# Side-chain chemistry at the interface of a minibinder and a MarR-type protein

An arginine on one of the target's helices stood out in the binding site: in the starting model, both aromatic and acidic binder side chains gathered around it. The target was an HTH marR-type domain-containing protein from Actinomycetes, and the binder was a 94-residue minibinder.

Target sequence: MHPAPSIAASLGVIVSRGFRTGLYRELTADVAEGLSEATYPVISALERANEPVSAAALAPVVGLDRSVVSRRAAALIDAGLVTSTPGHDDRRQALLALTAAGARAVEETRRRLDAAVARQLQGWSSSEQEQFASLLARFTATPLGEAG

Starting binder sequence: SLKEAIKQVLEFVEKLKEYVKNNPNATLDEYKKYLKDLAKNYSSDYEDKVDIFFKEVEFMYKKRGGKLDIQKEMKDFPVEFANDFLQEYQFFLN

Predicted complex (target, then binder):
Amino acid sequence: MHPAPSIAASLGVIVSRGFRTGLYRELTADVAEGLSEATYPVISALERANEPVSAAALAPVVGLDRSVVSRRAAALIDAGLVTSTPGHDDRRQALLALTAAGARAVEETRRRLDAAVARQLQGWSSSEQEQFASLLARFTATPLGEAG
Amino acid sequence: SLKEAIKQVLEFVEKLKEYVKNNPNATLDEYKKYLKDLAKNYSSDYEDKVDIFFKEVEFMYKKRGGKLDIQKEMKDFPVEFANDFLQEYQFFLN
């Protein structure tokens, strides 16, 4: 058996919108008002950016249109999880950053993700878990689908 | 087929755009009902996307005391819908 078709099928499951939406719903359930499967991609990207950034800068990172990112950010601002300040060089370009509440909310979603992964790995040997982590990190070191 | 899936997304988006254009005074509940009913003719993924959108819009509507520009939000939705589905499909084509 050739492993590439099998691996590609598994990737299809993980990247599917249904899988991602279900996962994000579990990660965000009852964590904070305004945090949901819809706003999670934006707030998690802000946490990874670790600096104030515009919706335009976030859009390619989250794979959403700029107007969608702006709407999701507005909901997060309304919820007190994100703050907006005018850009230094362009006052029309709002810069987005996490509030303390937003940072705590993302931290909780990260703990839930770690727990979900740990549950998925129950029954695996220590060797299998270490191998999977190492091989997956190597696999994702180069973005899949990049023009080669 | 992936081509049929792309065709369905574009069809849904066109029906969505037409409804919004023809119903500028519809309430949030009226938009929600129409789109949820429309999505049932397609797939659970469409229904989920509609549900996610309205969950966000309803939250903002409540948080702002009913002072949300519903027409603006409904005009933005076709772009969001198309972007989410078509980018995923294009990823698999490469």

That arginine, R71, met binder residues F53, E56, E73 and E80. At each step, a script mutated the best design so far, termed the current lead, and the variant was compared with it. Binding was never measured; all structures and outcomes were computed predictions.

## Step 1. F92L

The binder was changed by F92L, with little net effect on predicted binding. In helix 4, F92 had rested against target G12 and V15, whereas leucine held no stable contact. The ring's packing therefore seemed dispensable, and the lead was kept.

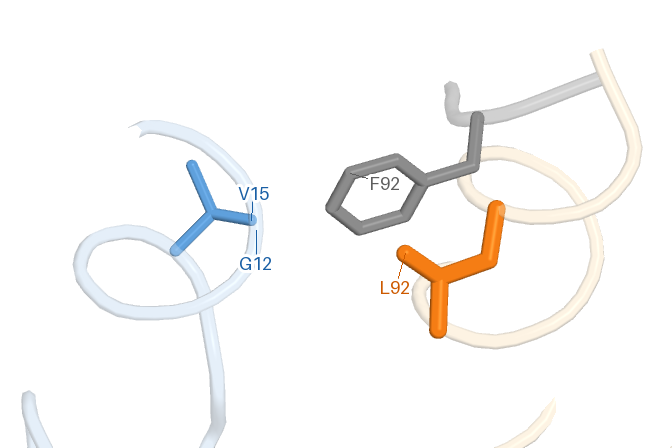
Binder mutation F92L beside target G12 and V15, with the old side chain gray, the new one orange and target residues blue. The close-ups each come from a single predicted structure, whose polar contacts are dashed; a bond that most other predictions lack is treated as absent in the text.

## Step 2. F92H

F92H came out about level with the current lead in the predictions. Histidine, aromatic but more polar, also failed to maintain contact with target G12 and V15, again suggesting a minor role for this position. F92 stayed.

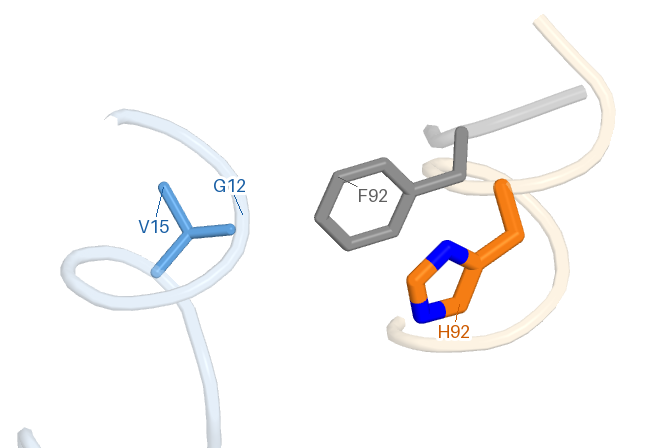
F92H with target G12 and V15.

## Step 3. R64K

When R64K was applied, the modelled association weakened. R64, in binder helix 3, had formed a salt bridge with target D78; the lysine variant could not be placed reliably. Since the charge was preserved, arginine's reach or its broad hydrogen-bonding guanidinium group may have mattered. R64 was retained.

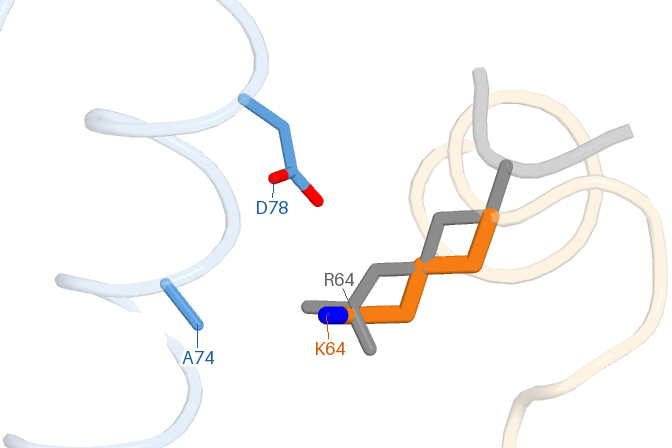
R64K with target A74 and D78.

## Step 4. F59I and E73Q

Introducing F59I and E73Q impaired predicted binding. F59, in helix 3, had lain against target E33, G34 and A79, while E73, in helix 4, had packed and formed a salt bridge with target R71. The variant's position on the target was uncertain. Losing either the ring or the charge could have been responsible, and neither mutation was kept.

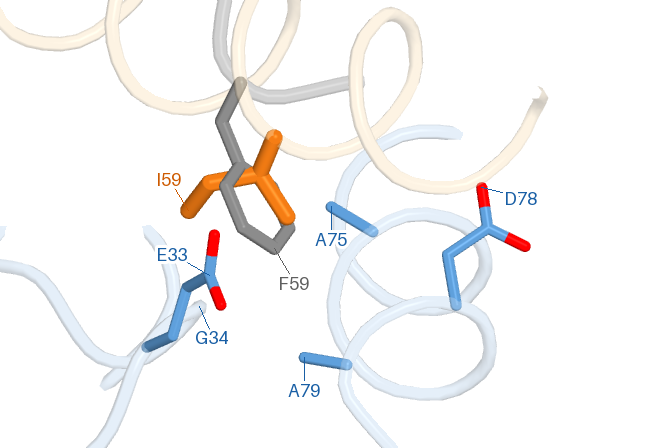
F59I with target E33, G34, A75, D78 and A79.

## Step 5. F59N

Tested alone, F59N was predicted to fall behind the current lead. No dependable binding arrangement emerged. Target glycine and alanine offer little side-chain bulk, so a broad nonpolar ring probably covered this patch better than a small amide could. F59 remained.

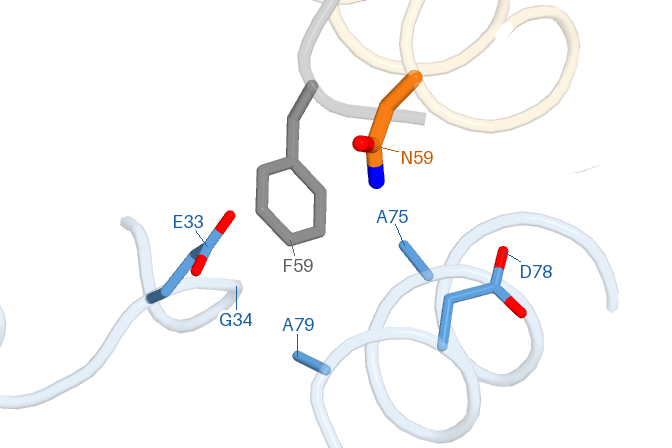
F59N with target E33, G34, A75, D78 and A79.

## Step 6. F91L

With F91L, computed binding persisted almost unchanged. F91, in helix 4, had touched target L144, but leucine found no lasting partner. Binder E80 also lost its salt bridge to target R72, and binder F92 its contact with target G12. These interactions appeared to be secondary, and the lead was unchanged.

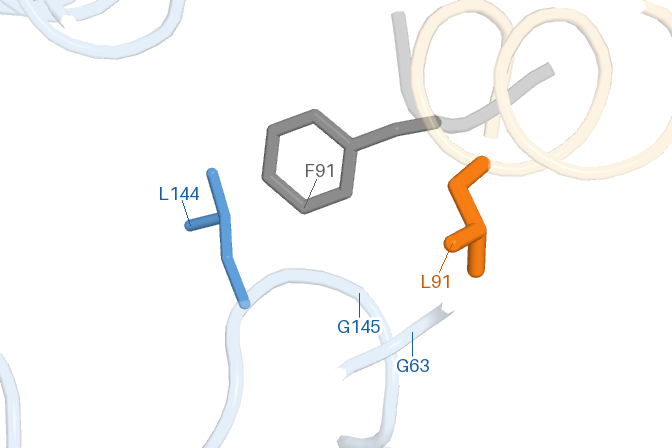
F91L with target G63, L144 and G145.

## Step 7. F59D and N83R

The binder received F59D and N83R, and predicted binding suffered. N83, in helix 4, had leaned on target L64, and the variant had no trustworthy placement. Aspartate replaced the F59 ring with a negative charge near target E33, a plausible liability, although the bulky new arginine may also have contributed. Both were discarded.

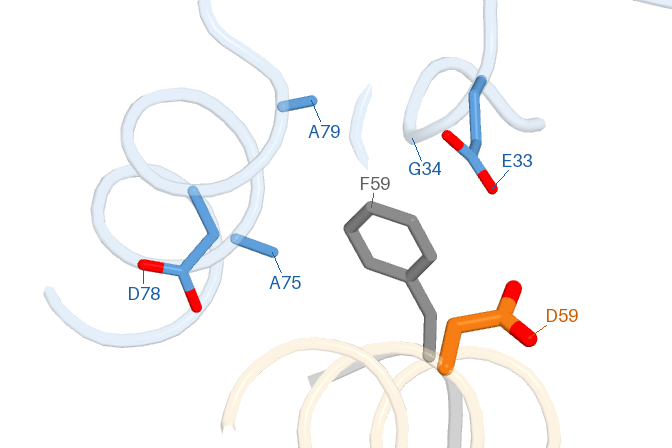
F59D, with the variant laid onto the earlier design's pose, beside target E33, G34, A75, D78 and A79.

## Step 8. F59V and V79T

F59V with V79T ranked below the current lead in predicted binding. V79, in helix 4, had packed against target D65, and the new complex was poorly defined. Valine was nonpolar but perhaps too short to cover the F59 patch; its effect could not be separated from that of threonine. The pair was dropped.

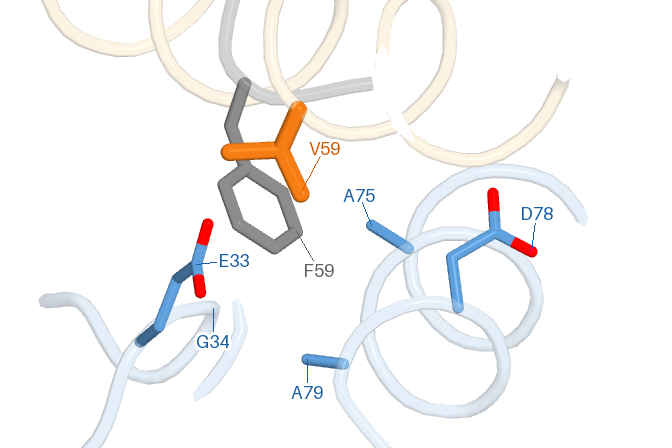
F59V with target E33, G34, A75, D78 and A79.

## Step 9. D48A and V79Q

When D48A and V79Q were applied, the modelled association held roughly steady. D48, in helix 3, had only grazed target R17, and alanine made no consistent contact. Q79 merely brushed target D65, where valine had packed. Neither position seemed essential in this design, and the lead was retained.

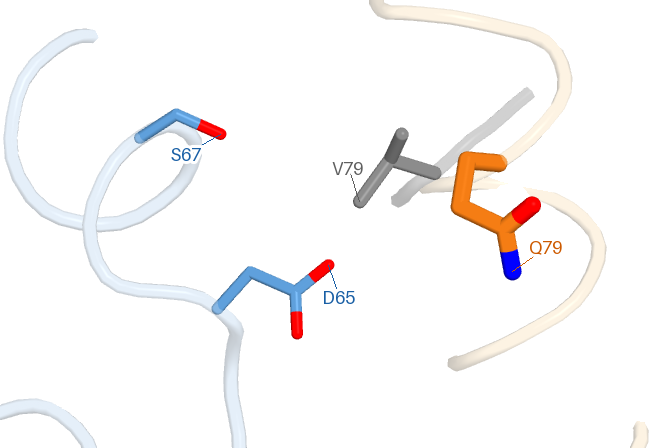
V79Q with target D65 and S67.

## Step 10. D76Y

Changing the binder by D76Y enhanced predicted binding. In helix 4, aspartate had scarcely reached target R71, whereas tyrosine packed against it. Aromatic rings can stack on arginine, which may have been worth more than a marginally placed negative charge. Binder N83 also gained a hydrogen bond to the backbone of target D65, while binder D84 lost its salt bridge to target R17. This variant became the current lead.

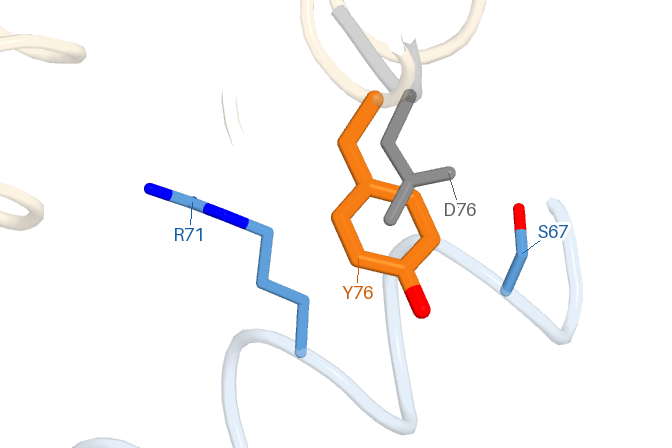
D76Y with target S67 and R71.

## Step 11. F59H

F59H was predicted to finish far behind the current lead. The variant had no reliable orientation on the target. Histidine's smaller, polar ring apparently could not substitute for phenylalanine against target E33, G34 and A79, so F59 was kept.

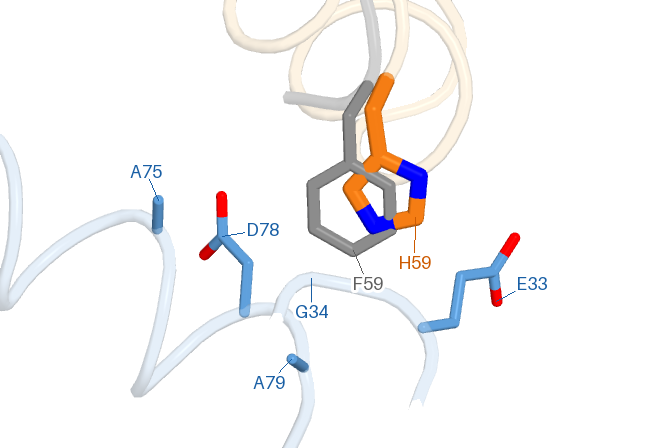
F59H, with the variant laid onto the earlier design's pose, beside target E33, G34, A75, D78 and A79.

## Step 12. R64H

With R64H, computed binding weakened greatly. Arginine had paired with target D78, but the histidine variant could not be positioned with confidence. Histidine is shorter and mostly uncharged at neutral pH. Together with R64K, this suggested a need for arginine's particular combination of charge and geometry, and R64 stayed.

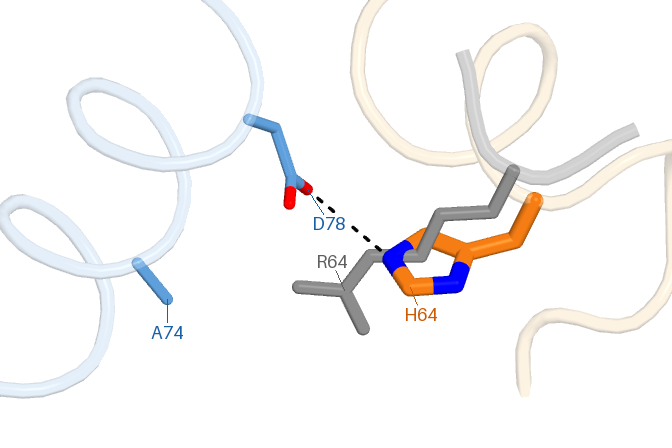
R64H with target A74 and D78.

## Step 13. F59Y

The mutation F59Y impaired predicted binding. Although tyrosine added only a hydroxyl group, the placement of the binder again became doubtful. The patch at target E33, G34 and A79 may have lacked room or a partner for that group. Phenylalanine was retained.

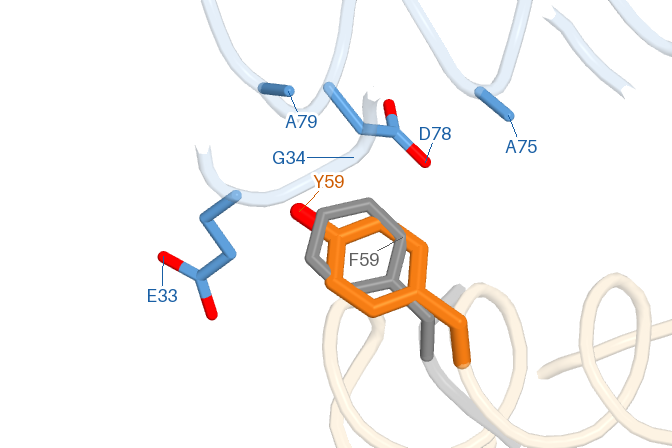
F59Y with target E33, G34, A75, D78 and A79.

## Step 14. I52M and E56V

I52M with E56V came out far ahead of the current lead in the predictions. In helix 3, I52 had packed against target E37, and the longer, flexible methionine reached A38 as well. E56 had formed salt bridges with target R71 and R72 and rested on A75; valine only skimmed these residues and target A38 and T39. Binder K55 gained packing against target E37, and binder F59 against target A75.

The contacts did not readily explain so large a gain despite the lost salt bridges. A smaller, uncharged residue at 56 may have let the helix settle more snugly, but neither mutation was tested alone. Both entered the current lead.

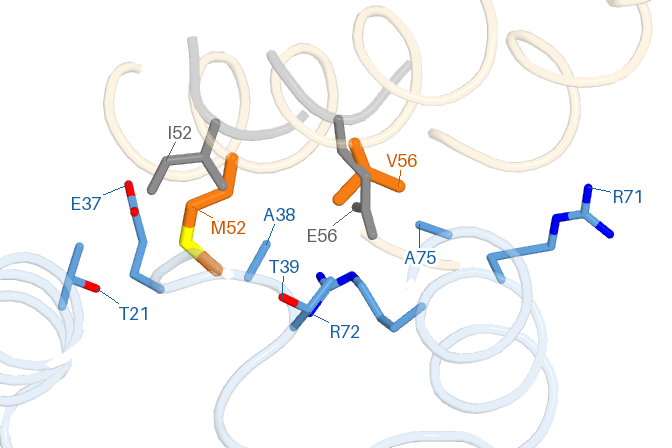
E56V and I52M with target T21, E37, A38, T39, R71, R72 and A75.

## Step 15. K49E

When K49E was applied, the modelled association strengthened. K49, in helix 3, had pressed against target R17, bringing like charges together. Glutamate kept that packing and formed a salt bridge, probably turning repulsion into attraction. Binder F85 gained contact with target R17, while binder N83 lost packing against target D65. The mutation was carried forward.

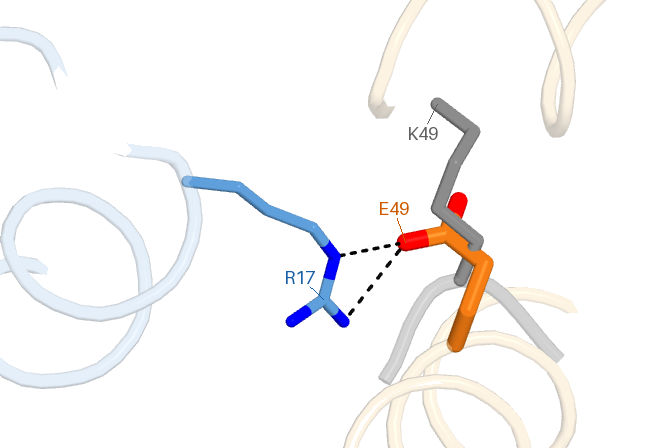
K49E with target R17.

## The final design and the target's preferences

The best design overall combined K49E, I52M, E56V and D76Y. Its predicted binding was far better than that of the starting design, and its interface was modelled with confidence.

Final binder sequence: SLKEAIKQVLEFVEKLKEYVKNNPNATLDEYKKYLKDLAKNYSSDYEDEVDMFFKVVEFMYKKRGGKLDIQKEMKYFPVEFANDFLQEYQFFLN

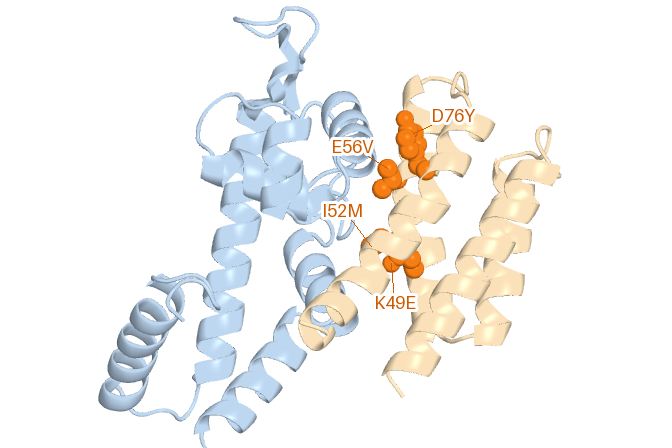
The final complex, with the target pale blue, the binder pale orange and side chains differing from the start as orange spheres.

The predictions favored a binder anchored by two helix 3 residues: phenylalanine at 59, over the target patch around G34, A75 and A79, and arginine at 64, paired with target D78. They favored tyrosine at binder position 76 against target R71, which also engaged binder F53, E73 and E80, and glutamate at 49 facing target R17. Methionine at 52 and valine at 56 were favored as a pair. Binder positions 91 and 92 tolerated the changes tried, as did 48 and 79 when mutated together.

The predictions argued against a positive charge at 49 and against replacing R64 or F59. Even close relatives, lysine and tyrosine respectively, fared worse at those two anchors.